The target is the very short patch repair endonuclease from Bacteroidota.

Target sequence: MGNIKGVHTAPELLVRKYLFKYGFRFSLHRKNLPGTPDIVLSKYKAVIFVSGCFWHGHIGCIKSALPKTRVEFWETKIFRNKERDNLNMRKLEKLGWKVIVIFQCELKKKDLDQTMGSVIERIVSK

Starting binder sequence: SRLRRIIRILRRRIRRLERWADRKLEEYENSGSSGEEDEERKRKIREYHRLRIRLSIARHRLAQ

In silico complex, binder last:
């Protein structure tokens, strides 16, 4: 098996391209931060997670709708994922990191500028 | 019209800068660098945003 190019989901790549065009520096390879954030901006002590709406239970999002069979199984699985996300967020916050979560549905073309404007504002503020 | 021509020119220049930025980001990520600040990048990013502002103004005028 040849070298695997960095696995860059289209949503992650979209976020990185946006940040790069705004002059941000960031790291993709943060080894031991809780939850393994997708993007790390050390200058601002900020991390970004680009999260799938289904697996992370994005409230109010149609893409987070559960399958109609085995509902209790899926509810438990999504609940455990959300608990893990919250634990990782708290660990990162205890280490002084700002934690920013972008759900993939928020990166649609029509919403991209508004979403990233809000994200950038959070990066550079408290 | 003149305004539509200006819009086409601005879009072409913006696309060239976006392609440059994409190539630069890929080079950066492939090298494994943590990222560095350089004057060429700063100039290109400033030009990119200036052109985006000009395009926004031109599109607004066209819609009126």
């Amino acid at each position: 098996m040849g070298n695997i190019k960095g696995v860059h989901t289209a949503p992650e790549l979209l976020v990185r391209k946006y940040l790069f065009k705004y002059g941000f520096r960031f790291s993709l390879h943060r080894k031991n931060l809780p939850g393994t954030p997708d993007i790390v901006l050390s200058k601002y002590k900020a991390v970004i997670f680009v999260s799938g709406c289904f697996w992370h239970g994005h409230i109010g999002c149609i893409k987070s709708a559960l399958p109609k069979t085995r509902v209790e199984f899926w509810e438990t699985k999504i609940f455990r994922n959300k608990e893990r996300d919250n634990l990782n967020m708290r660990k990162l916050e205890k280490l002084g990191w700002k934690v920013i979560v972008i759900f993939q549905c928020e990166l649609k073309k029509k919403d991209l500028d508004q979403t990233m404007g809000s994200v950038i504002e959070r990066i550079v503020s408290k | 019209s003149r305004l539509r021509r200006i819009i086409r020119i601005l879009r072409r220049r913006i696309r060239r800068l976006e392609r440059w930025a994409d190539r630069k980001l890929e080079e950066y990520e492939n090298s494994g660098s943590s990222g560095e600040e350089d004057e060429e990048r700063k100039r290109k990013i400033r030009e990119y945003h200036r052109l985006r502002i000009r395009l926004s103004i031109a599109r607004h005028r066209l819609a009126q």

All structures and outcomes here come from prediction, and none from measurement.

## Mutant 1: R41Y

Problem: The starting binder is our first template. What happens when R41, in its second helix, becomes tyrosine?

Solution: Computed binding goes down sharply. R41 hydrogen-bonds to the backbone of target F20 and F24 and rests against F20 and G23, whereas the mutant cannot be placed reliably. A rigid ring may not fit among these neighbors as flexible arginine does.

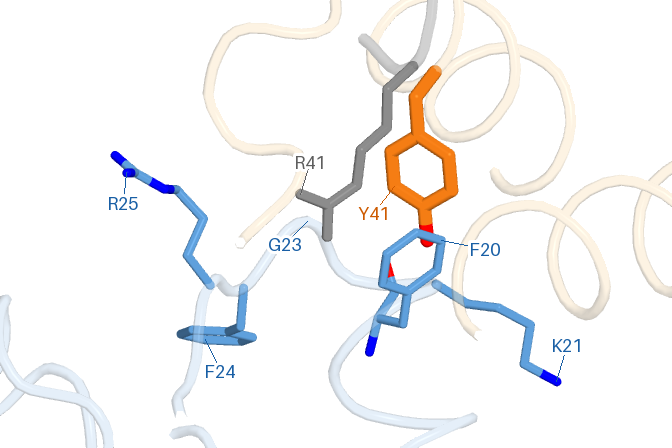
R41Y overlaid on the template's pose near target F20, G23 and F24, with the old side chain gray, the new one orange and target residues blue. Each close-up shows one of several predicted models, with close polar atoms joined by dashes; some don't hold up in repeat predictions, and the text doesn't count them.

## Mutant 2: A21F

Problem: How does the binder fare with A21F in its first helix?

Solution: The calculation favors it, and this mutant becomes the template. Alanine reaches only target F20, while phenylalanine lies against both F20 and K21. The larger side chain probably buries more nonpolar surface, meeting an aromatic ring and the hydrocarbon stem of a lysine.

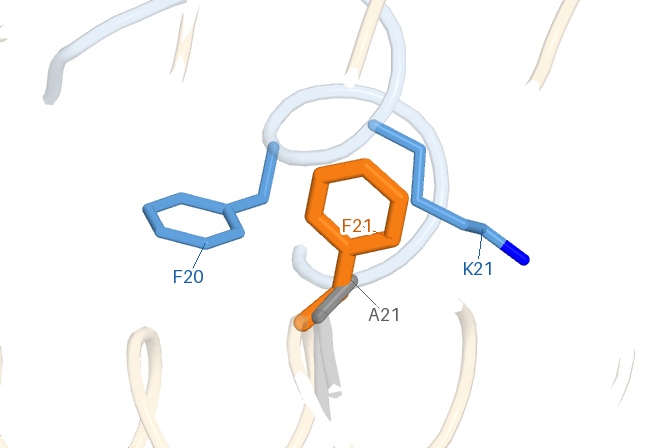
A21F beside target F20 and K21.

## Mutant 3: S34Y, R41Y, I45V

Problem: Suppose S34Y, in the binder's loop, joins R41Y and I45V in the second helix. Which way does the prediction move?

Solution: Computed binding goes up, and all three replacements enter the template. Y34 leans on target R25, which serine only grazed. Y41 keeps the hydrogen bond to the F20 backbone, loses the one to F24, and touches F20, G23 and R25. V45 settles against G23, where isoleucine made only faint contact. Elsewhere, binder Y48 gains contact with target Y22, and binder H49 loses its hydrogen bond to the K21 backbone.

No single replacement can take the credit. But R41Y was strongly disfavored in the starting binder, so its effect evidently depends on its surroundings.

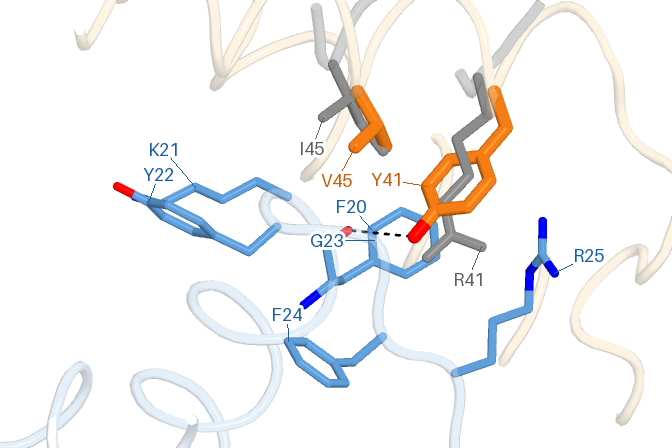
R41Y and I45V near target F20, G23 and R25.

## Mutant 4: G32Q

Problem: Does G32Q, in the loop, change anything?

Solution: Computed binding stays about level, so the template is kept. Glycine brushes target L28, and glutamine finds no lasting partner. The added side chain seems to offer the interface nothing.

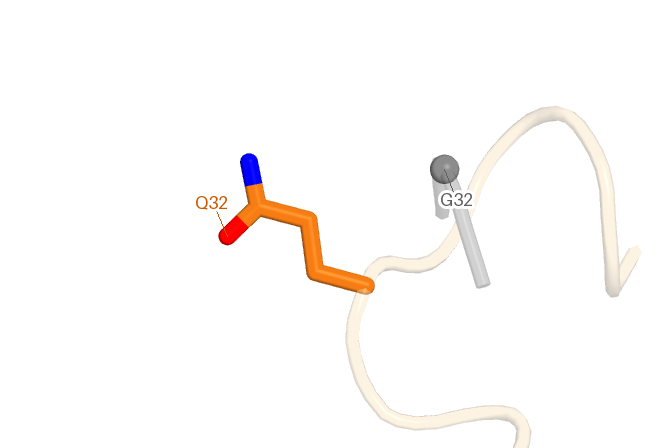
G32Q, with the old binder overlaid on the new pose and no target residue close enough to draw.

## Mutant 5: F21L

Problem: Leucine and phenylalanine are both hydrophobic. What follows from F21L in the first helix?

Solution: The mutant is strongly disfavored by the calculation and is dropped. F21 covers target F20 and K21, but with leucine no dependable pose emerges. A flat ring may suit this surface better than a branched chain. Size alone is no explanation, since the starting binder docks with alanine here, albeit with different residues elsewhere.

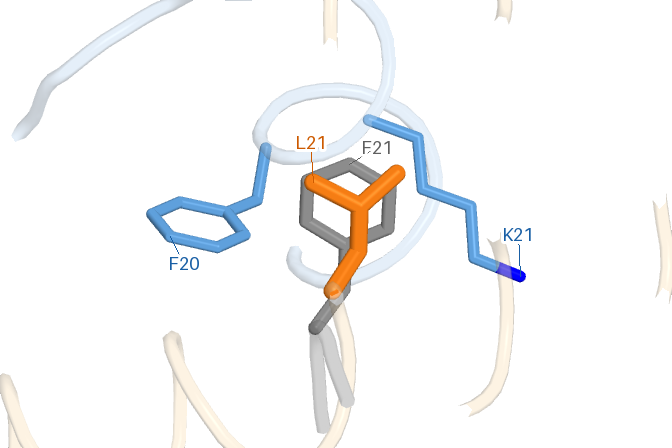
F21L beside target F20 and K21.

## Mutant 6: L25Q, Y28K, E29V

Problem: What do L25Q, Y28K and E29V do together in the first helix?

Solution: Computed binding falls steeply, and the template stands. In the template, L25 nestles among target R16, K17, F20 and F26, Y28 touches F20, and E29 forms a salt bridge with R16 and contacts L28. The mutant has no trustworthy placement. Putting polar groups by the aromatic patch and removing the salt bridge could each hurt, and we cannot separate them here.

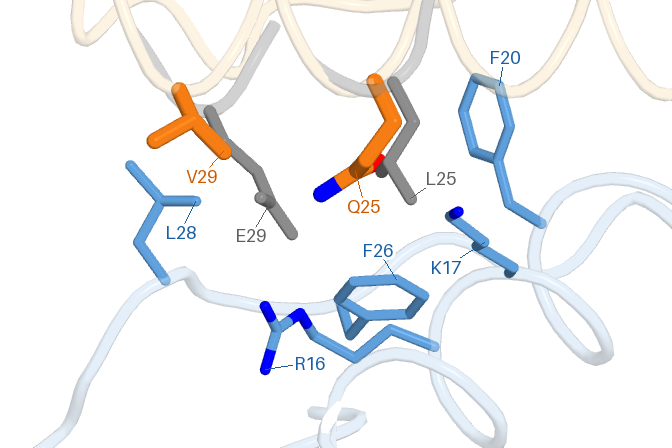
L25Q and E29V overlaid on the template's pose near target R16, K17, F20, F26 and L28.

## Mutant 7: E36Q

Problem: E36Q removes a negative charge from the loop. How does the calculation respond?

Solution: It is essentially indifferent, and E36 stays. Glutamate only skims target R25, while Q36 hydrogen-bonds to it through the binder's backbone. That bond needs no particular side chain and brings no evident gain.

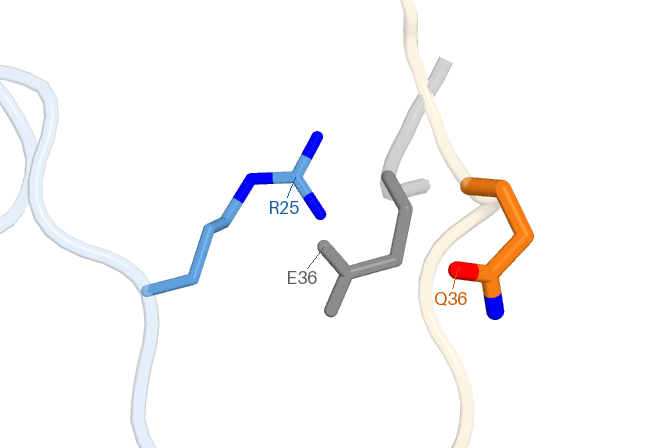
E36Q near target R25.

## Mutant 8: L25P

Problem: What is the effect of L25P, within the first helix?

Solution: Computed binding goes far down, so leucine remains. Its contacts with target R16, K17, F20 and F26 give way to an uncertain pose. Proline is shorter and lacks the backbone NH that a helix uses for hydrogen bonding, so it may both empty the site and distort the helix.

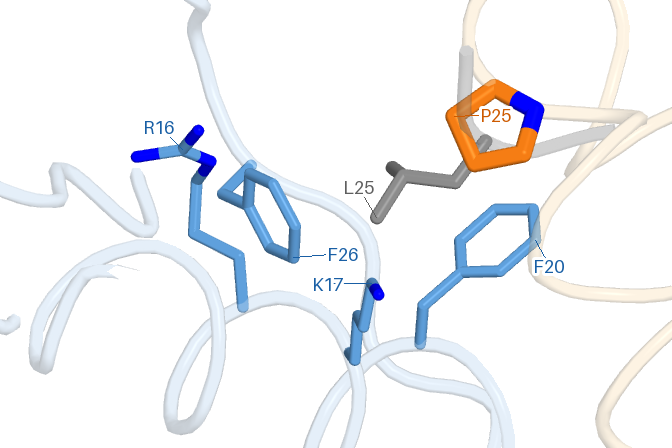
L25P overlaid on the template's pose near target R16, K17, F20 and F26.

## Mutant 9: E18I, L25F, E29F

Problem: E18I, L25F and E29F make the first helix more hydrophobic. What is the result?

Solution: The calculation heavily disfavors the trio, and none is kept. The template has salt bridges from E18 to target K21 and from E29 to R16, with L25 seated between them. The mutant can form neither bridge and has no convincing pose. Phenylalanine may also be too bulky for the leucine's site, though the blame cannot be assigned to one replacement.

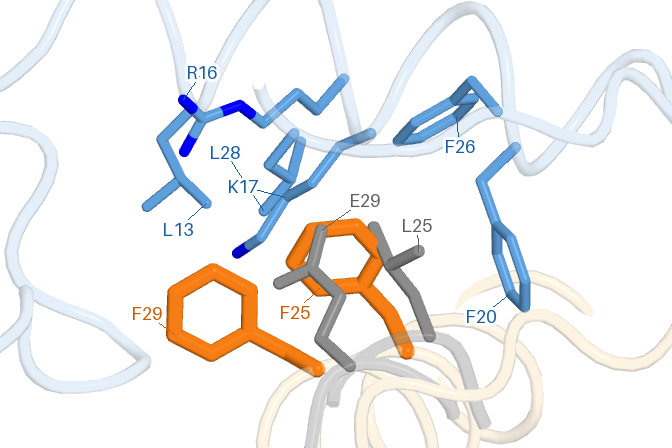
L25F and E29F near target R16, K17, F20, F26 and L28.

## Mutant 10: V45I

Problem: V45I restores the starting residue in the second helix. How much does one carbon matter?

Solution: Computed binding drops a long way, and valine is retained. V45 sits against target G23, while the isoleucine mutant fails to dock with any certainty. Notice that I45 is tolerated alongside binder R41, yet both mutants pairing it with Y41 are strongly disfavored. Positions 41 and 45 lie one helical turn apart and both face G23, so the tyrosine plausibly needs a smaller neighbor.

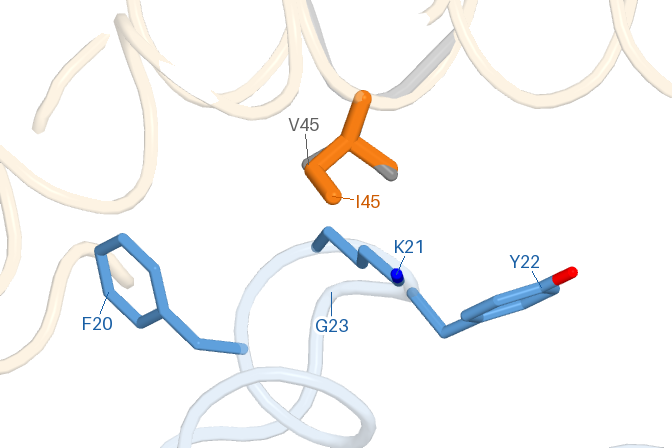
V45I overlaid on the template's pose near target F20, K21, Y22 and G23.

## Mutant 11: H49R

Problem: What about H49R, one turn farther along the second helix?

Solution: Computed binding goes up, giving us a new template. Histidine hardly reaches target Y22. Arginine lies against that residue and hydrogen-bonds to its backbone. Its length probably lets it supply both surface contact and a donor for the backbone carbonyl.

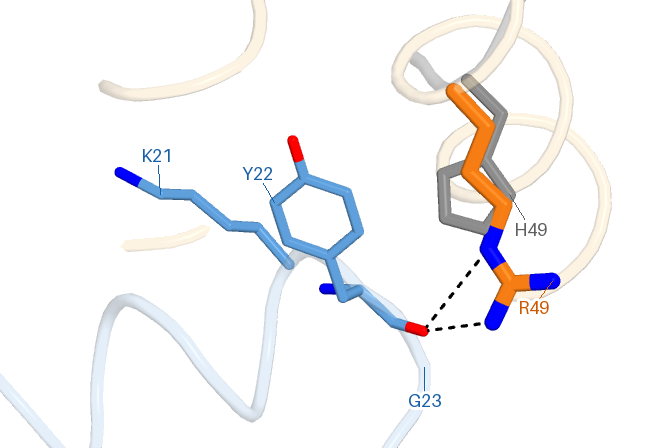
H49R near target K21, Y22 and G23.

## Mutant 12: E29Y

Problem: How does an aromatic residue do at the end of the first helix, as E29Y?

Solution: Computed binding holds roughly steady, and the template keeps E29. The salt bridge to target R16 becomes a hydrogen bond, and the ring meets I4, F26 and L28. The new packing may offset the lost charge pair. This also suggests that losing that bridge is not enough to explain mutants 6 and 9.

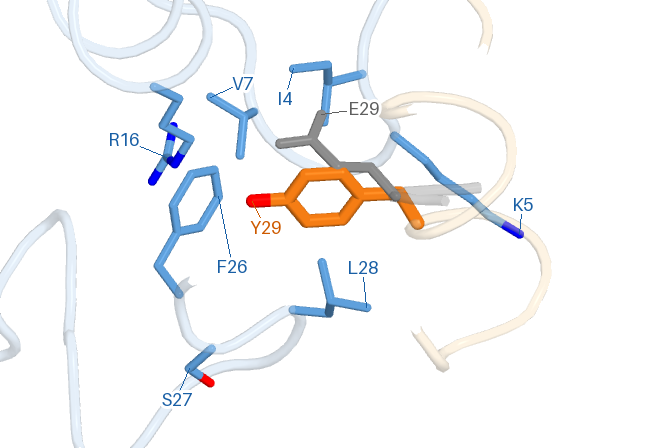
E29Y near target I4, R16, F26 and L28.

## Mutant 13: Y34H

Problem: What happens when the loop takes a smaller ring, through Y34H?

Solution: The calculation has no clear preference, so Y34 stays. In the current template, tyrosine touches target F20, R25, F26 and L28 and hydrogen-bonds to the F26 backbone. Histidine merely grazes R25, though binder Y28 now contacts that arginine. The contacts do not readily explain why so large a loss costs so little.

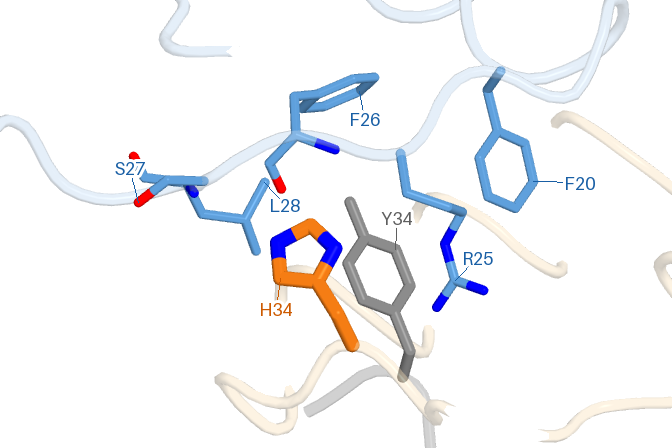
Y34H near target F20, R25, F26 and L28.

## Mutant 14: R52K

Problem: Does the choice of basic residue matter for R52K, in the second helix?

Solution: Computed binding is nearly unchanged, and R52 is kept. Both side chains form a salt bridge with target D113, so either positive group appears to serve.

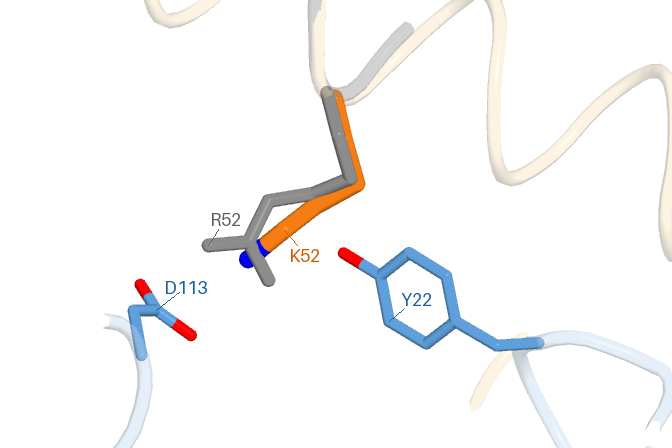
R52K near target Y22 and D113.

## Mutant 15: L25E

Problem: What does a negative charge do in the first helix, with L25E?

Solution: It is strongly disfavored by the calculation, and the template is unchanged. Leucine's contacts with target R16, K17, F20 and F26 are replaced by no credible pose. The two basic residues might seem to invite glutamate, but leucine probably uses their hydrocarbon stems, along with the two rings. Burying a charge there would be costly.

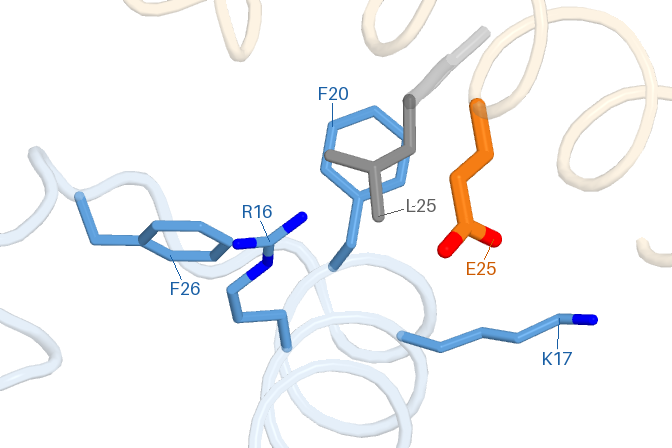
L25E near target R16, K17, F20 and F26.

## Mutant 16: E29Y, G35N, Y48F

Problem: What comes of combining E29Y in the first helix, G35N in the loop and Y48F in the second helix?

Solution: Computed binding ends up about where it was, so these replacements are not adopted. Y29 again hydrogen-bonds to target R16 and touches I4, F26 and L28. N35 makes a backbone hydrogen bond to R25, where glycine had no stable contact. F48 meets K21 and Y22 just as tyrosine does, hinting that the hydroxyl is dispensable. Binder E36 gains a salt bridge with R25 and binder R52 a hydrogen bond to Y22, while L25 loses touch with R16. The added contacts bring no net benefit.

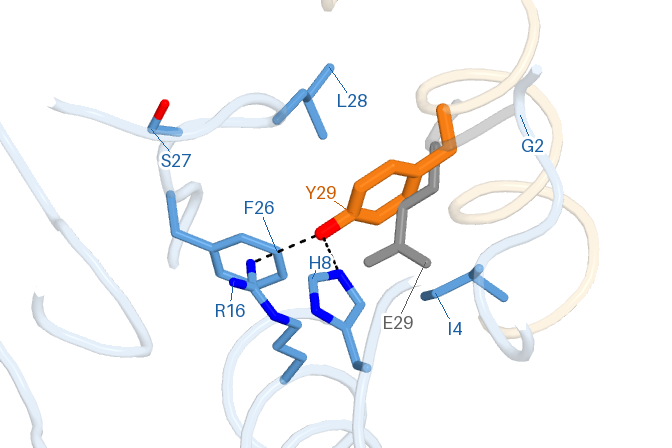
E29Y near target I4, R16, F26 and L28.

## What the target wants

The best design is mutant 11, which carries A21F, S34Y, R41Y, I45V and H49R. Its predicted binding is far above that of the starting binder, and its interface is modelled with confidence.

Final binder sequence: SRLRRIIRILRRRIRRLERWFDRKLEEYENSGSYGEEDEEYKRKVREYRRLRIRLSIARHRLAQ

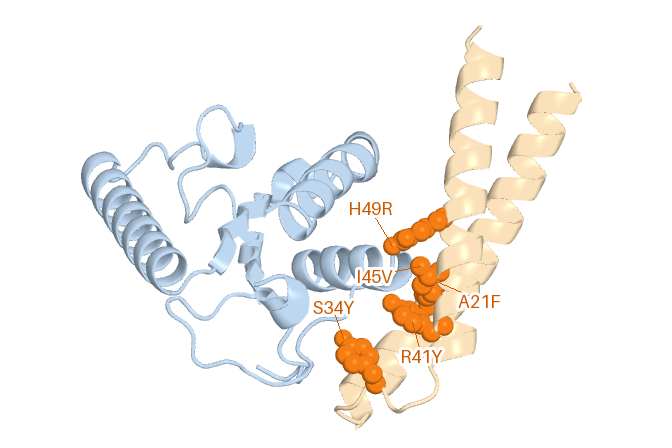
The final complex, with the target pale blue, the binder pale orange and side chains that differ from the start as orange spheres.

The predictions favor nonpolar contact around target F20, with an aromatic ring at binder position 21 and leucine at 25. In the second helix, they favor Y41 paired with a small V45 against target G23, and a long hydrogen-bond donor, R49, at target Y22. Binder position 48 holds a ring against K21 and Y22.

Around this core, binder E18, D22, E29, D38 and R52 form salt bridges with target K21, K17, R16, R25 and D113, respectively. Position 29 also accepts tyrosine and position 52 lysine, while the single loop replacements at 32, 34 and 36 make little predicted difference.

The calculations argue against leucine at 21, proline or glutamate at 25, and isoleucine at 45 beside Y41. Every mutant that gives up L25 is strongly disfavored, which makes that leucine the clearest residue to preserve.